# Designing a nanobody against a hemerythrin-like protein

The target is a hemerythrin-like domain-containing protein from Streptosporangiales.

Target sequence: MADRPADGTAQRLVAWGDELVRLHDGFRRDLAALREDADRLRRGLAPRGRGAPPLAEQLRGHCLAFCDRLHEHHGEEDTALFPALGADFPELTAALERLRREHAVVARLLARIRAAVAELEDGPDHDGPDGGRTARLADDLDRLSAELTAHLDYEEAQLVPVLNRLTTLPGH

Starting nanobody, numbered sequentially along the chain: QVQLVESGGGLVQVGGSLRLSCVVSGSTKNPNIMGWYRQAPGKRREMVADILAPFFSNYAGSVKGRFTISRDNAKKTSYLQMNNVKPEDTGVYYCRLYSKEEYWGQGTQVTVSS

Predicted complex (target, then binder):
């Protein structure tokens, strides 16, 4: 039997919990970027990248894409992953119920963000950055950041050990 | 009682293709968390591919780009599509349901010949 150390990328064992953390780190990074762009818009700064659309247009597109991906991720957890884990690990039932409730909180924040970015496209009826629409978006992104960080930390603490154990090959 | 039944094994020529199936019965579980393993003569059983649908699928380095794991929840079936097979792919292929308890199929023989 060749037990391989976990320190080599070419010899790395695949663990489902580590993959979940990697996926979640993507959401953490993307949300941080949205918050930074919302702050740049509040300050009237130029968009990132040469030839890029106006910052408001970029932010709208990136926010909507982020909302879609996160909503889909939570939906897949609610309909596939959590039921599978709950069936095999009844001791996780309370944690899974809490996670589902937190998904509902996140979904309401995503709905607020979607509405806020849609209003940025309404043209001359906007109050502009200093008139509050950009500030409200930034506040909603900050609320989402706090809620999502706590949610992902809790989910990982509860589920990663179980998922990693499932990928271990036991003795015969 | 949960049972896993593999099918689709057999003789295949080098460079050819073969599709393995694993049907889960005796349970309402969907094949969202399943894997395929193989055992060559005189070797230990090794992971070939696994799937945590719809999030992840992973492959042993020796089969990446050639094999594809998938599932059909309506049929409670996991599939392993084997393309461009090589002599080292010869062995008994087992499906596994990832669960608190260990569930394996009885295996299906794949033999790659020139």
């Amino acid at each position: 039997m060749a037990d391989r150390p976990a320190d080599g990328t070419a010899q790395r064992l695949v663990a489902w919990g580590d993959e979940l953390v990697r996926l979640h780190d993507g959401f953490r990074r993307d949300l941080a970027a949205l918050r930074e762009d919302a702050d740049r818009l509040r300050r009237g700064l130029a968009p990132r990248g040469r030839g890029a659309p106006p910052l408001a247009e970029q932010l709208r597109g990136h926010c909507l894409a982020f909302c879609d991906r996160l909503h889909e991720h939570h939906g897949e957890e609610d309909t596939a992953l959590f039921p599978a884990l709950g069936a095999d690990f009844p001791e996780l039932t309370a944690a899974l119920e809490r996670l589902r409730r937190e998904h509902a909180v996140v979904a309401r924040l995503l709905a607020r963000i979607r509405a806020a970015v849609a209003e940025l496209e309404d043209g001359p009826d906007h109050d502009g950055p200093d008139g509050g629409r950009t500030a409200r978006l930034a506040d909603d992104l900050d609320r989402l950041s706090a809620e999502l960080t706590a949610h992902l930390d809790y989910e990982e603490a509860q589920l990663v050990p179980v998922l990693n154990r499932l990928t271990t090959l036991p003795g015969h | 009682q949960v049972q896993l039944v593999e099918s689709g094994g057999g003789l295949v020529q080098v460079g050819g293709s073969l599709r393995l199936s694993c049907v889960v019965s005796g349970s309402t579980k969907n094949p969202n968390i399943m894997g395929w393993y193989r055992q060559a003569p005189g070797k230990r059983r090794e992971m070939v591919a696994d799937i945590l649908a719809p999030f992840f699928s992973n492959y042993a380095g020796s089969v990446k780009g050639r094999f594809t794991i998938s599932r059909d929840n309506a049929k409670k079936t996991s599939y392993l599509q084997m393309n461009n097979v090589k002599p080292e792919d010869t062995g008994v292929y087992y499906c596994r349901l990832y669960s608190k308890e260990e569930y394996w199929g009885q295996g299906t023989q794949v033999t790659v010949s020139s």

Every structure and effect described here is a computed prediction, with nothing measured in the lab.

## The CDR2 loop

The first variant changes the nanobody's Pro54 to Lys, Phe55 to Gln and Arg96 to Trp. It ranks far worse than the starting design, our initial baseline. Originally, Pro54 rests on the target's Glu76, and Phe55 lies against the target's His73, Glu76, Glu77 and Leu81. Over in CDR3, Arg96 hydrogen bonds to the target backbone at Leu166 and Thr168. The variant has no reliable predicted placement, and the loss can't be pinned on any one substitution.

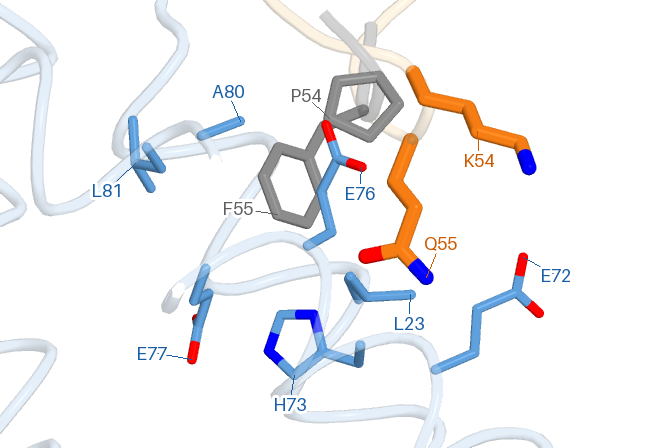
Pro54 to Lys and Phe55 to Gln near the target's His73, Glu76, Glu77 and Leu81, with old side chains in gray, new ones in orange and target residues in blue. In every panel, a dashed line is a polar contact in that particular model; some don't hold up in repeat predictions, and the text doesn't count them.

Changing the binder's Leu52 to Ile is expected to hurt. The leucine sits against the target's Trp16, and with isoleucine it becomes uncertain how the proteins meet. The two side chains are equally large and similarly greasy, but isoleucine branches closer to the backbone, which suggests that shape matters here.

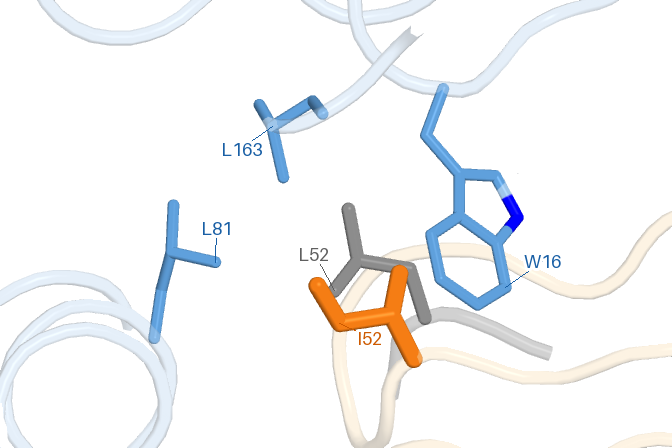
Leu52 to Ile, with the target's Trp16, Leu81 and Leu163.

With Phe56 to Trp, the nanobody also ranks worse. Phenylalanine touches Trp16, Glu19 and Leu20 on a target helix, while the tryptophan version finds no convincing way to dock. Its double ring may be too bulky for the spot.

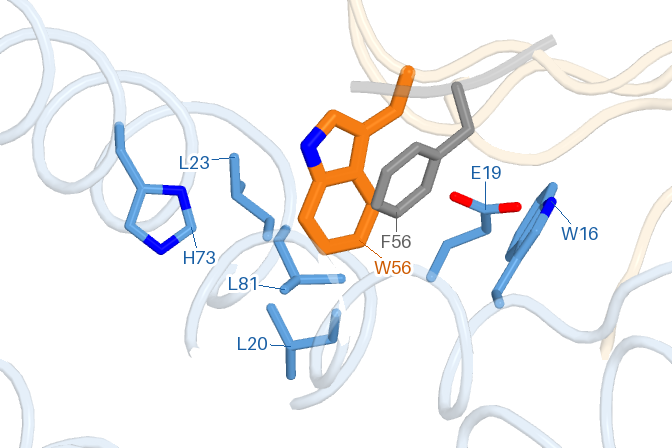
Phe56 to Trp beside the target's Trp16, Glu19, Leu20 and Leu23.

## CDR1 and CDR2 together

The next variant combines Asn30 to Gly, Pro31 to Val and Asn58 to Gln, and it ranks better. Neither Asn30 nor Pro31, both in CDR1, had a consistent hold on the target. Now Gly30 grazes the target's Ala84, Ala87 and Asp88, while Val31 nestles against Ala84, Leu85 and Leu166 and makes a backbone hydrogen bond to Asp88. In CDR2, the longer Gln58 keeps asparagine's contact with the target's Val14 and also reaches Trp16.

The nanobody shifts as a whole, and its Lys100 leaves the target's Phe89. Valine suits its new hydrophobic neighbors, and removing proline frees a backbone NH for hydrogen bonding, but the gain belongs to the three substitutions as a group. All three enter the baseline.

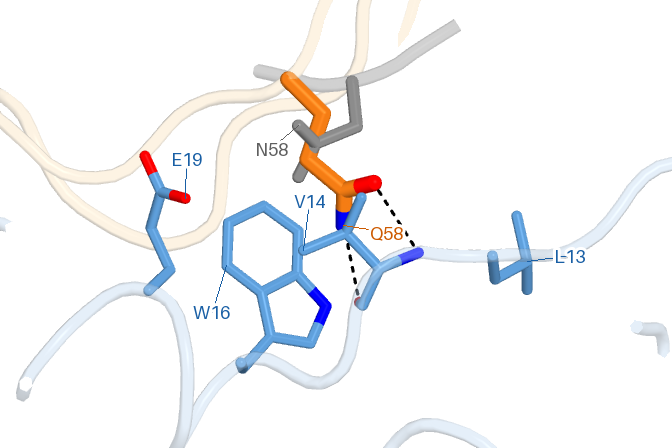
Asn58 to Gln, with the target's Leu13, Val14, Trp16 and Glu19.

Phe55 to Ile leaves the ranking about where it was. In the shifted baseline, the binder's Phe55 leans only on the target's Glu76. Isoleucine keeps that contact, adds His73 and forms a backbone hydrogen bond to Glu76. These additions bring no clear benefit, though the result suggests that an aromatic ring is dispensable here. Phe55 stays for now.

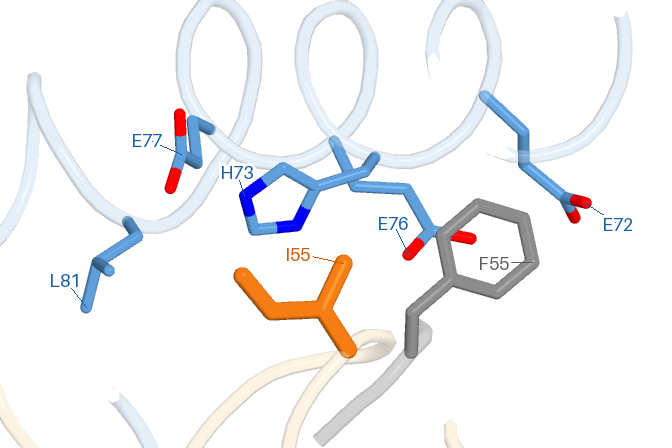
Phe55 to Ile among the target's Glu72, His73, Glu76 and Glu77.

Back in CDR1, Ile33 to Ser is expected to hurt badly. The binder's isoleucine presses on the target's Trp16, and with serine the complex has no dependable predicted arrangement. A small polar side chain is probably a poor cover for that broad, mostly nonpolar ring.

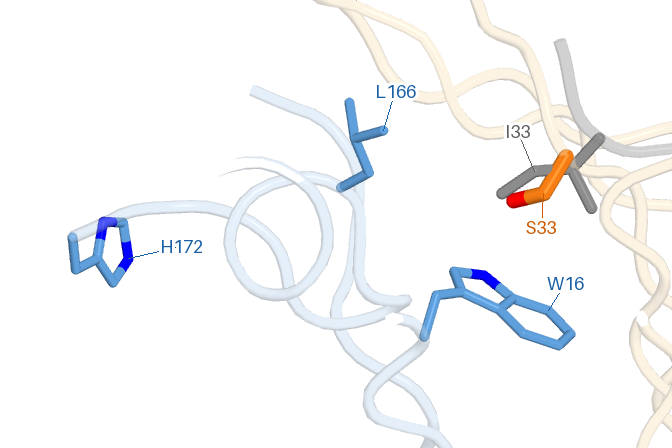
Ile33 to Ser, with the target's Trp16, Leu166 and His172.

Phe55 to His is expected to help. Where phenylalanine only leaned on the target's Glu76, histidine lies against both Glu72 and Glu76 and hydrogen bonds to the latter. A compact ring with polar nitrogens plausibly suits these acidic neighbors better than the purely hydrophobic phenylalanine or isoleucine. His55 joins the baseline.

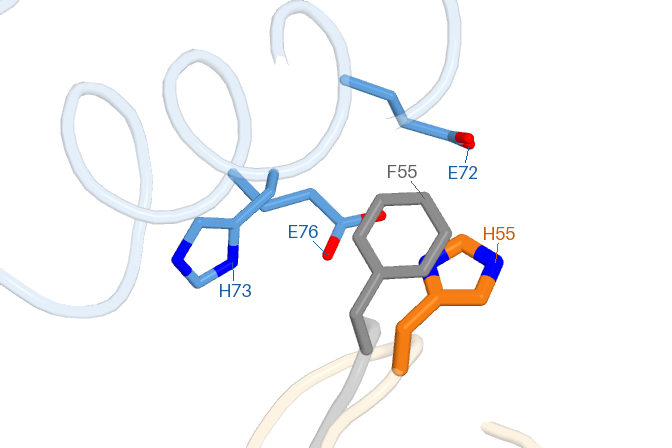
Phe55 to His next to the target's Glu72, His73 and Glu76.

## Around the target's Trp16

A variant carrying Leu52 to Gly ranks far worse. In the current baseline, the binder's Leu52 spans the target's Trp16 and Leu81. Glycine has no side chain to offer either of them, and the nanobody can no longer be placed with confidence. Lost hydrophobic contact is a likely cause, perhaps compounded by a floppier loop.

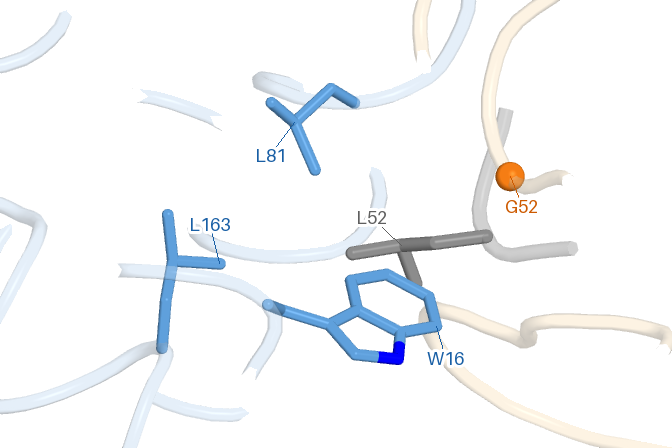
Leu52 to Gly, with the target's Trp16, Leu81 and Leu163.

Making Leu52 to Asp, Phe56 to Thr and Tyr98 to Thr together is also expected to hurt a great deal. No trustworthy complex emerges. Aspartate puts a charge where leucine met the target's Trp16 and Leu81, and threonine offers much less surface than the ring that covered Trp16, Glu19 and Leu20. The binder's Tyr98 had no lasting contact to lose. That makes the CDR2 substitutions the natural suspects, although this variant can't separate the three.

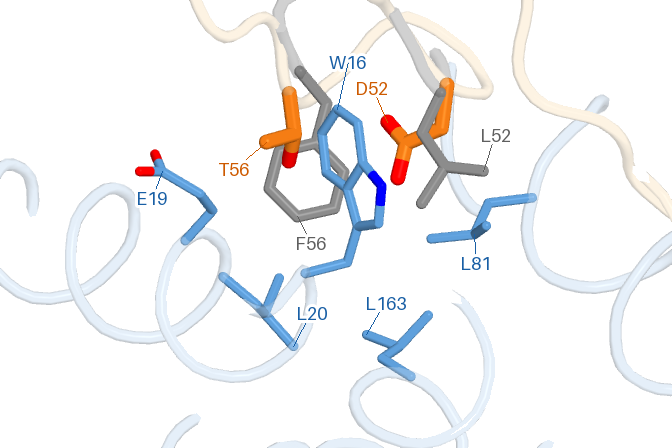
Leu52 to Asp and Phe56 to Thr, laid onto the baseline's pose, with the target's Trp16, Glu19, Leu20 and Leu81.

Ile33 to Ala ranks worse. Alanine still touches the target's Trp16, as isoleucine did, but the nanobody shifts position. The drop is milder than with serine, which fits the idea that this position needs to be nonpolar and also benefits from more bulk than a methyl group provides.

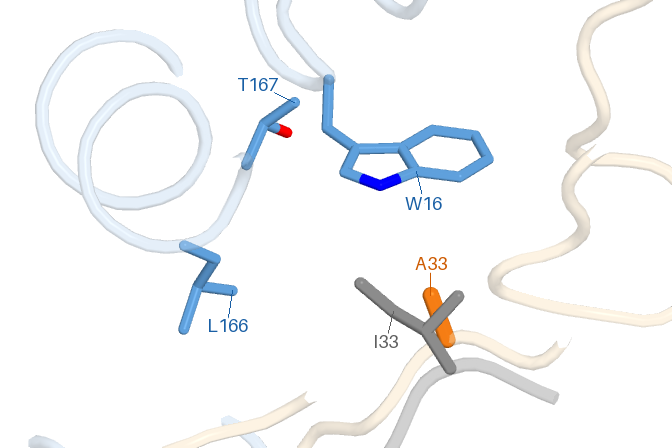
Ile33 to Ala, with the target's Trp16, Leu166 and Thr167.

The combination of Leu52 to His, Arg96 to Lys and Tyr98 to Gly ranks far below the baseline, and its position on the target is unresolved. The two CDR3 residues were making little contact beforehand: Arg96 just brushed the target's Pro170, and Tyr98 had no regular partner. Replacing the leucine between the target's Trp16 and Leu81 with a polar ring could explain the loss, but the CDR3 substitutions may contribute too, for instance by altering their loop's shape.

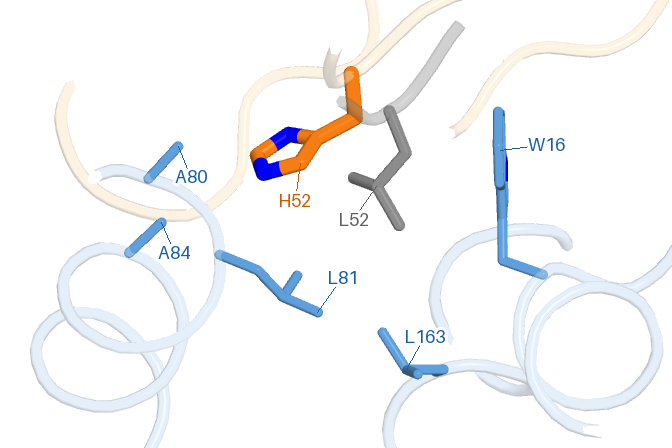
Leu52 to His among the target's Trp16, Ala80, Leu81 and Ala84.

## The turn of CDR2

Pro54 to Tyr is expected to hurt. Tyrosine rests on the target's Glu76 just as proline does, so the larger side chain gains no new partner. Meanwhile, the binder's Gln58 loses its contact with the target's Glu19. Proline's rigid backbone may help hold the loop in a useful shape.

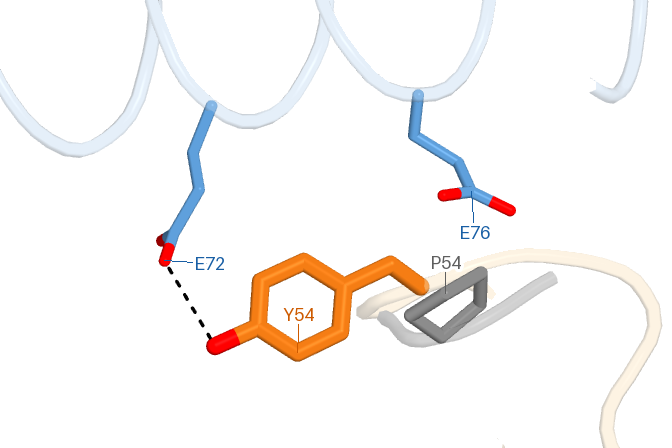
Pro54 to Tyr beside the target's Glu72 and Glu76.

Next door, His55 to Trp ranks worse. Tryptophan spreads over the target's Leu20, Leu23, His73, Glu76, Glu77 and Leu81, and the nanobody's framework residue Tyr37 picks up the target's Pro170. However, histidine's contact with Glu72 and its hydrogen bond to Glu76 disappear. Losing that polar pairing may outweigh the added surface. As with isoleucine at this position, touching more of the target doesn't guarantee a better design.

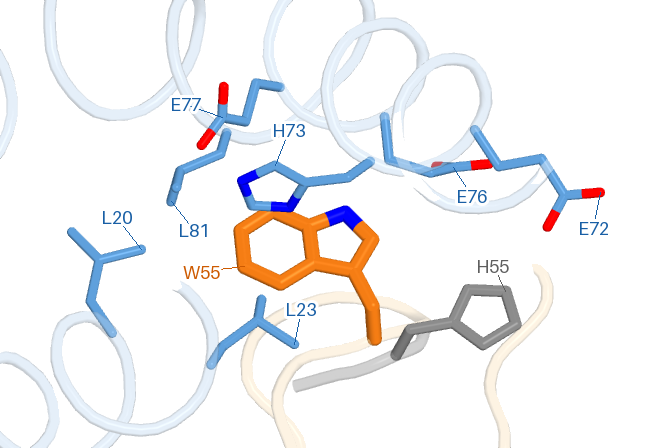
His55 to Trp, with the target's Leu20, Leu23, Glu72, His73, Glu76, Glu77 and Leu81.

Swapping Phe56 to Leu gives a variant that ranks better. Leucine keeps phenylalanine's contacts with the target's Trp16, Glu19 and Leu20 and adds Leu23. Since tryptophan fared poorly here, a smaller, more adaptable hydrophobic side chain seems to fit this helix best.

The nanobody also resettles. Its His55 trades packing against the target's Glu76 for Leu23, its Leu52 leaves Leu81, and its Tyr98 comes to rest on Leu169 and Pro170. Some of the benefit may come from this rearrangement. Leu56 is carried into the baseline.

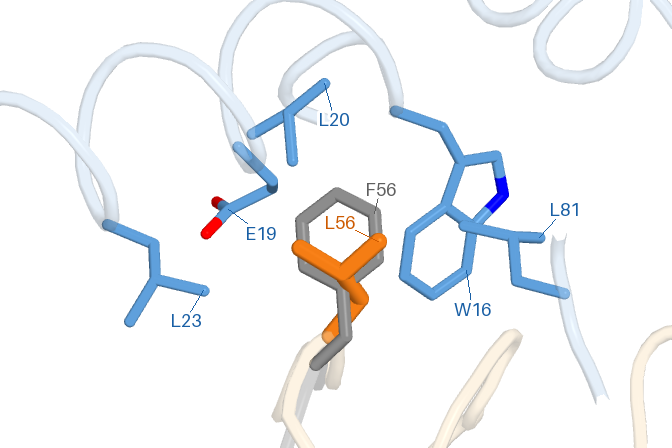
Phe56 to Leu against the target's Trp16, Glu19, Leu20 and Leu23.

## CDR1 and the neighboring hydrophobic patch

With Ile33 to Pro, the design ranks worse. Proline keeps isoleucine's contact with the target's Trp16, but the nanobody moves and CDR1 changes partners. The binder's Lys29 now touches the target's Pro83, and backbone-to-backbone hydrogen bonds link Lys29 to the target's Ala84 and Val31 to its Ala80. In exchange, Val31 gives up its packing on Ala84 and Leu85 and its bond to Asp88. Proline may bend the loop away from a more favorable fit.

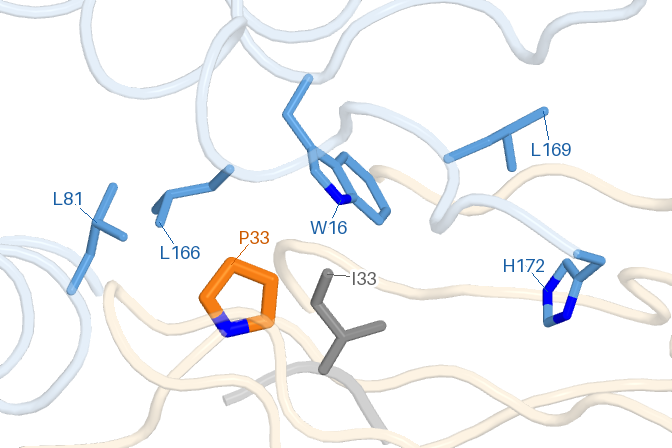
Ile33 to Pro, with the target's Trp16, Leu81, Leu166 and Leu169.

Together, Val31 to Ile, Leu52 to Tyr and Ser57 to Leu are expected to hurt severely. In the baseline, Val31 sits against the target's Ala84, Leu85 and Leu166 and bonds to Asp88, Leu52 touches Trp16 and Leu166, and Ser57 only skims Trp16 and Glu19. All three replacements are larger, and the prediction can't settle on a binding position. Crowding is plausible, though no single substitution can be blamed.

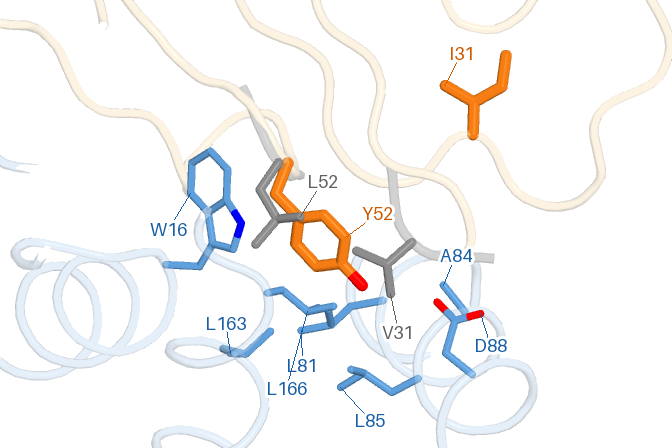
Leu52 to Tyr and Val31 to Ile near the target's Trp16, Ala84, Leu85, Asp88 and Leu166.

## The whole interface

The best design overall is the baseline reached with Phe56 to Leu, which also carries Asn30 to Gly, Pro31 to Val, Phe55 to His and Asn58 to Gln. It ranks far better than the starting nanobody, although its predicted interface is only moderately confident.

Final sequence: QVQLVESGGGLVQVGGSLRLSCVVSGSTKGVNIMGWYRQAPGKRREMVADILAPHLSQYAGSVKGRFTISRDNAKKTSYLQMNNVKPEDTGVYYCRLYSKEEYWGQGTQVTVSS

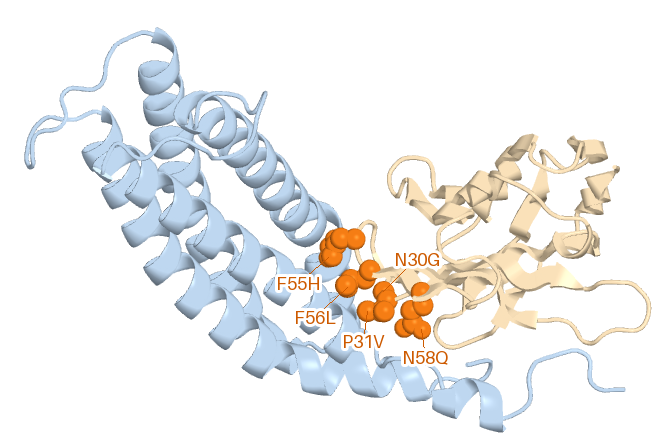
The final complex, with the target in pale blue, the nanobody in pale orange and the side chains that differ from the start as orange spheres.

The predictions favor a binder built around the target's Trp16, which is contacted by the nanobody's Ile33, Asp50, Leu52, Leu56 and Gln58. Medium-sized hydrophobic side chains do best at three of these positions. Isoleucine at 33 outranks serine, alanine and proline, and leucine at 56 outranks both aromatic rings tried. Every variant that replaces Leu52 ranks worse, even the one with isoleucine.

Around that center, the favored design has Val31 against the target's Ala84, Leu85 and Leu166, with a backbone hydrogen bond to Asp88. Its Gln58 bonds to the target backbone at Val14. These two arrived together with Gly30, so their separate value is unknown. The binder's Tyr98 covers the target's Leu169 and Pro170.

Near the target's Glu76, the predictions favor proline at binder position 54 and histidine at 55. The histidine earned its place while bonding to Glu76 but ends up against Leu23, so that bond may not be essential. They argue against stripping hydrophobic bulk from positions 33 and 52, and against enlarging positions 54 to 56 with big aromatic side chains just to cover more surface.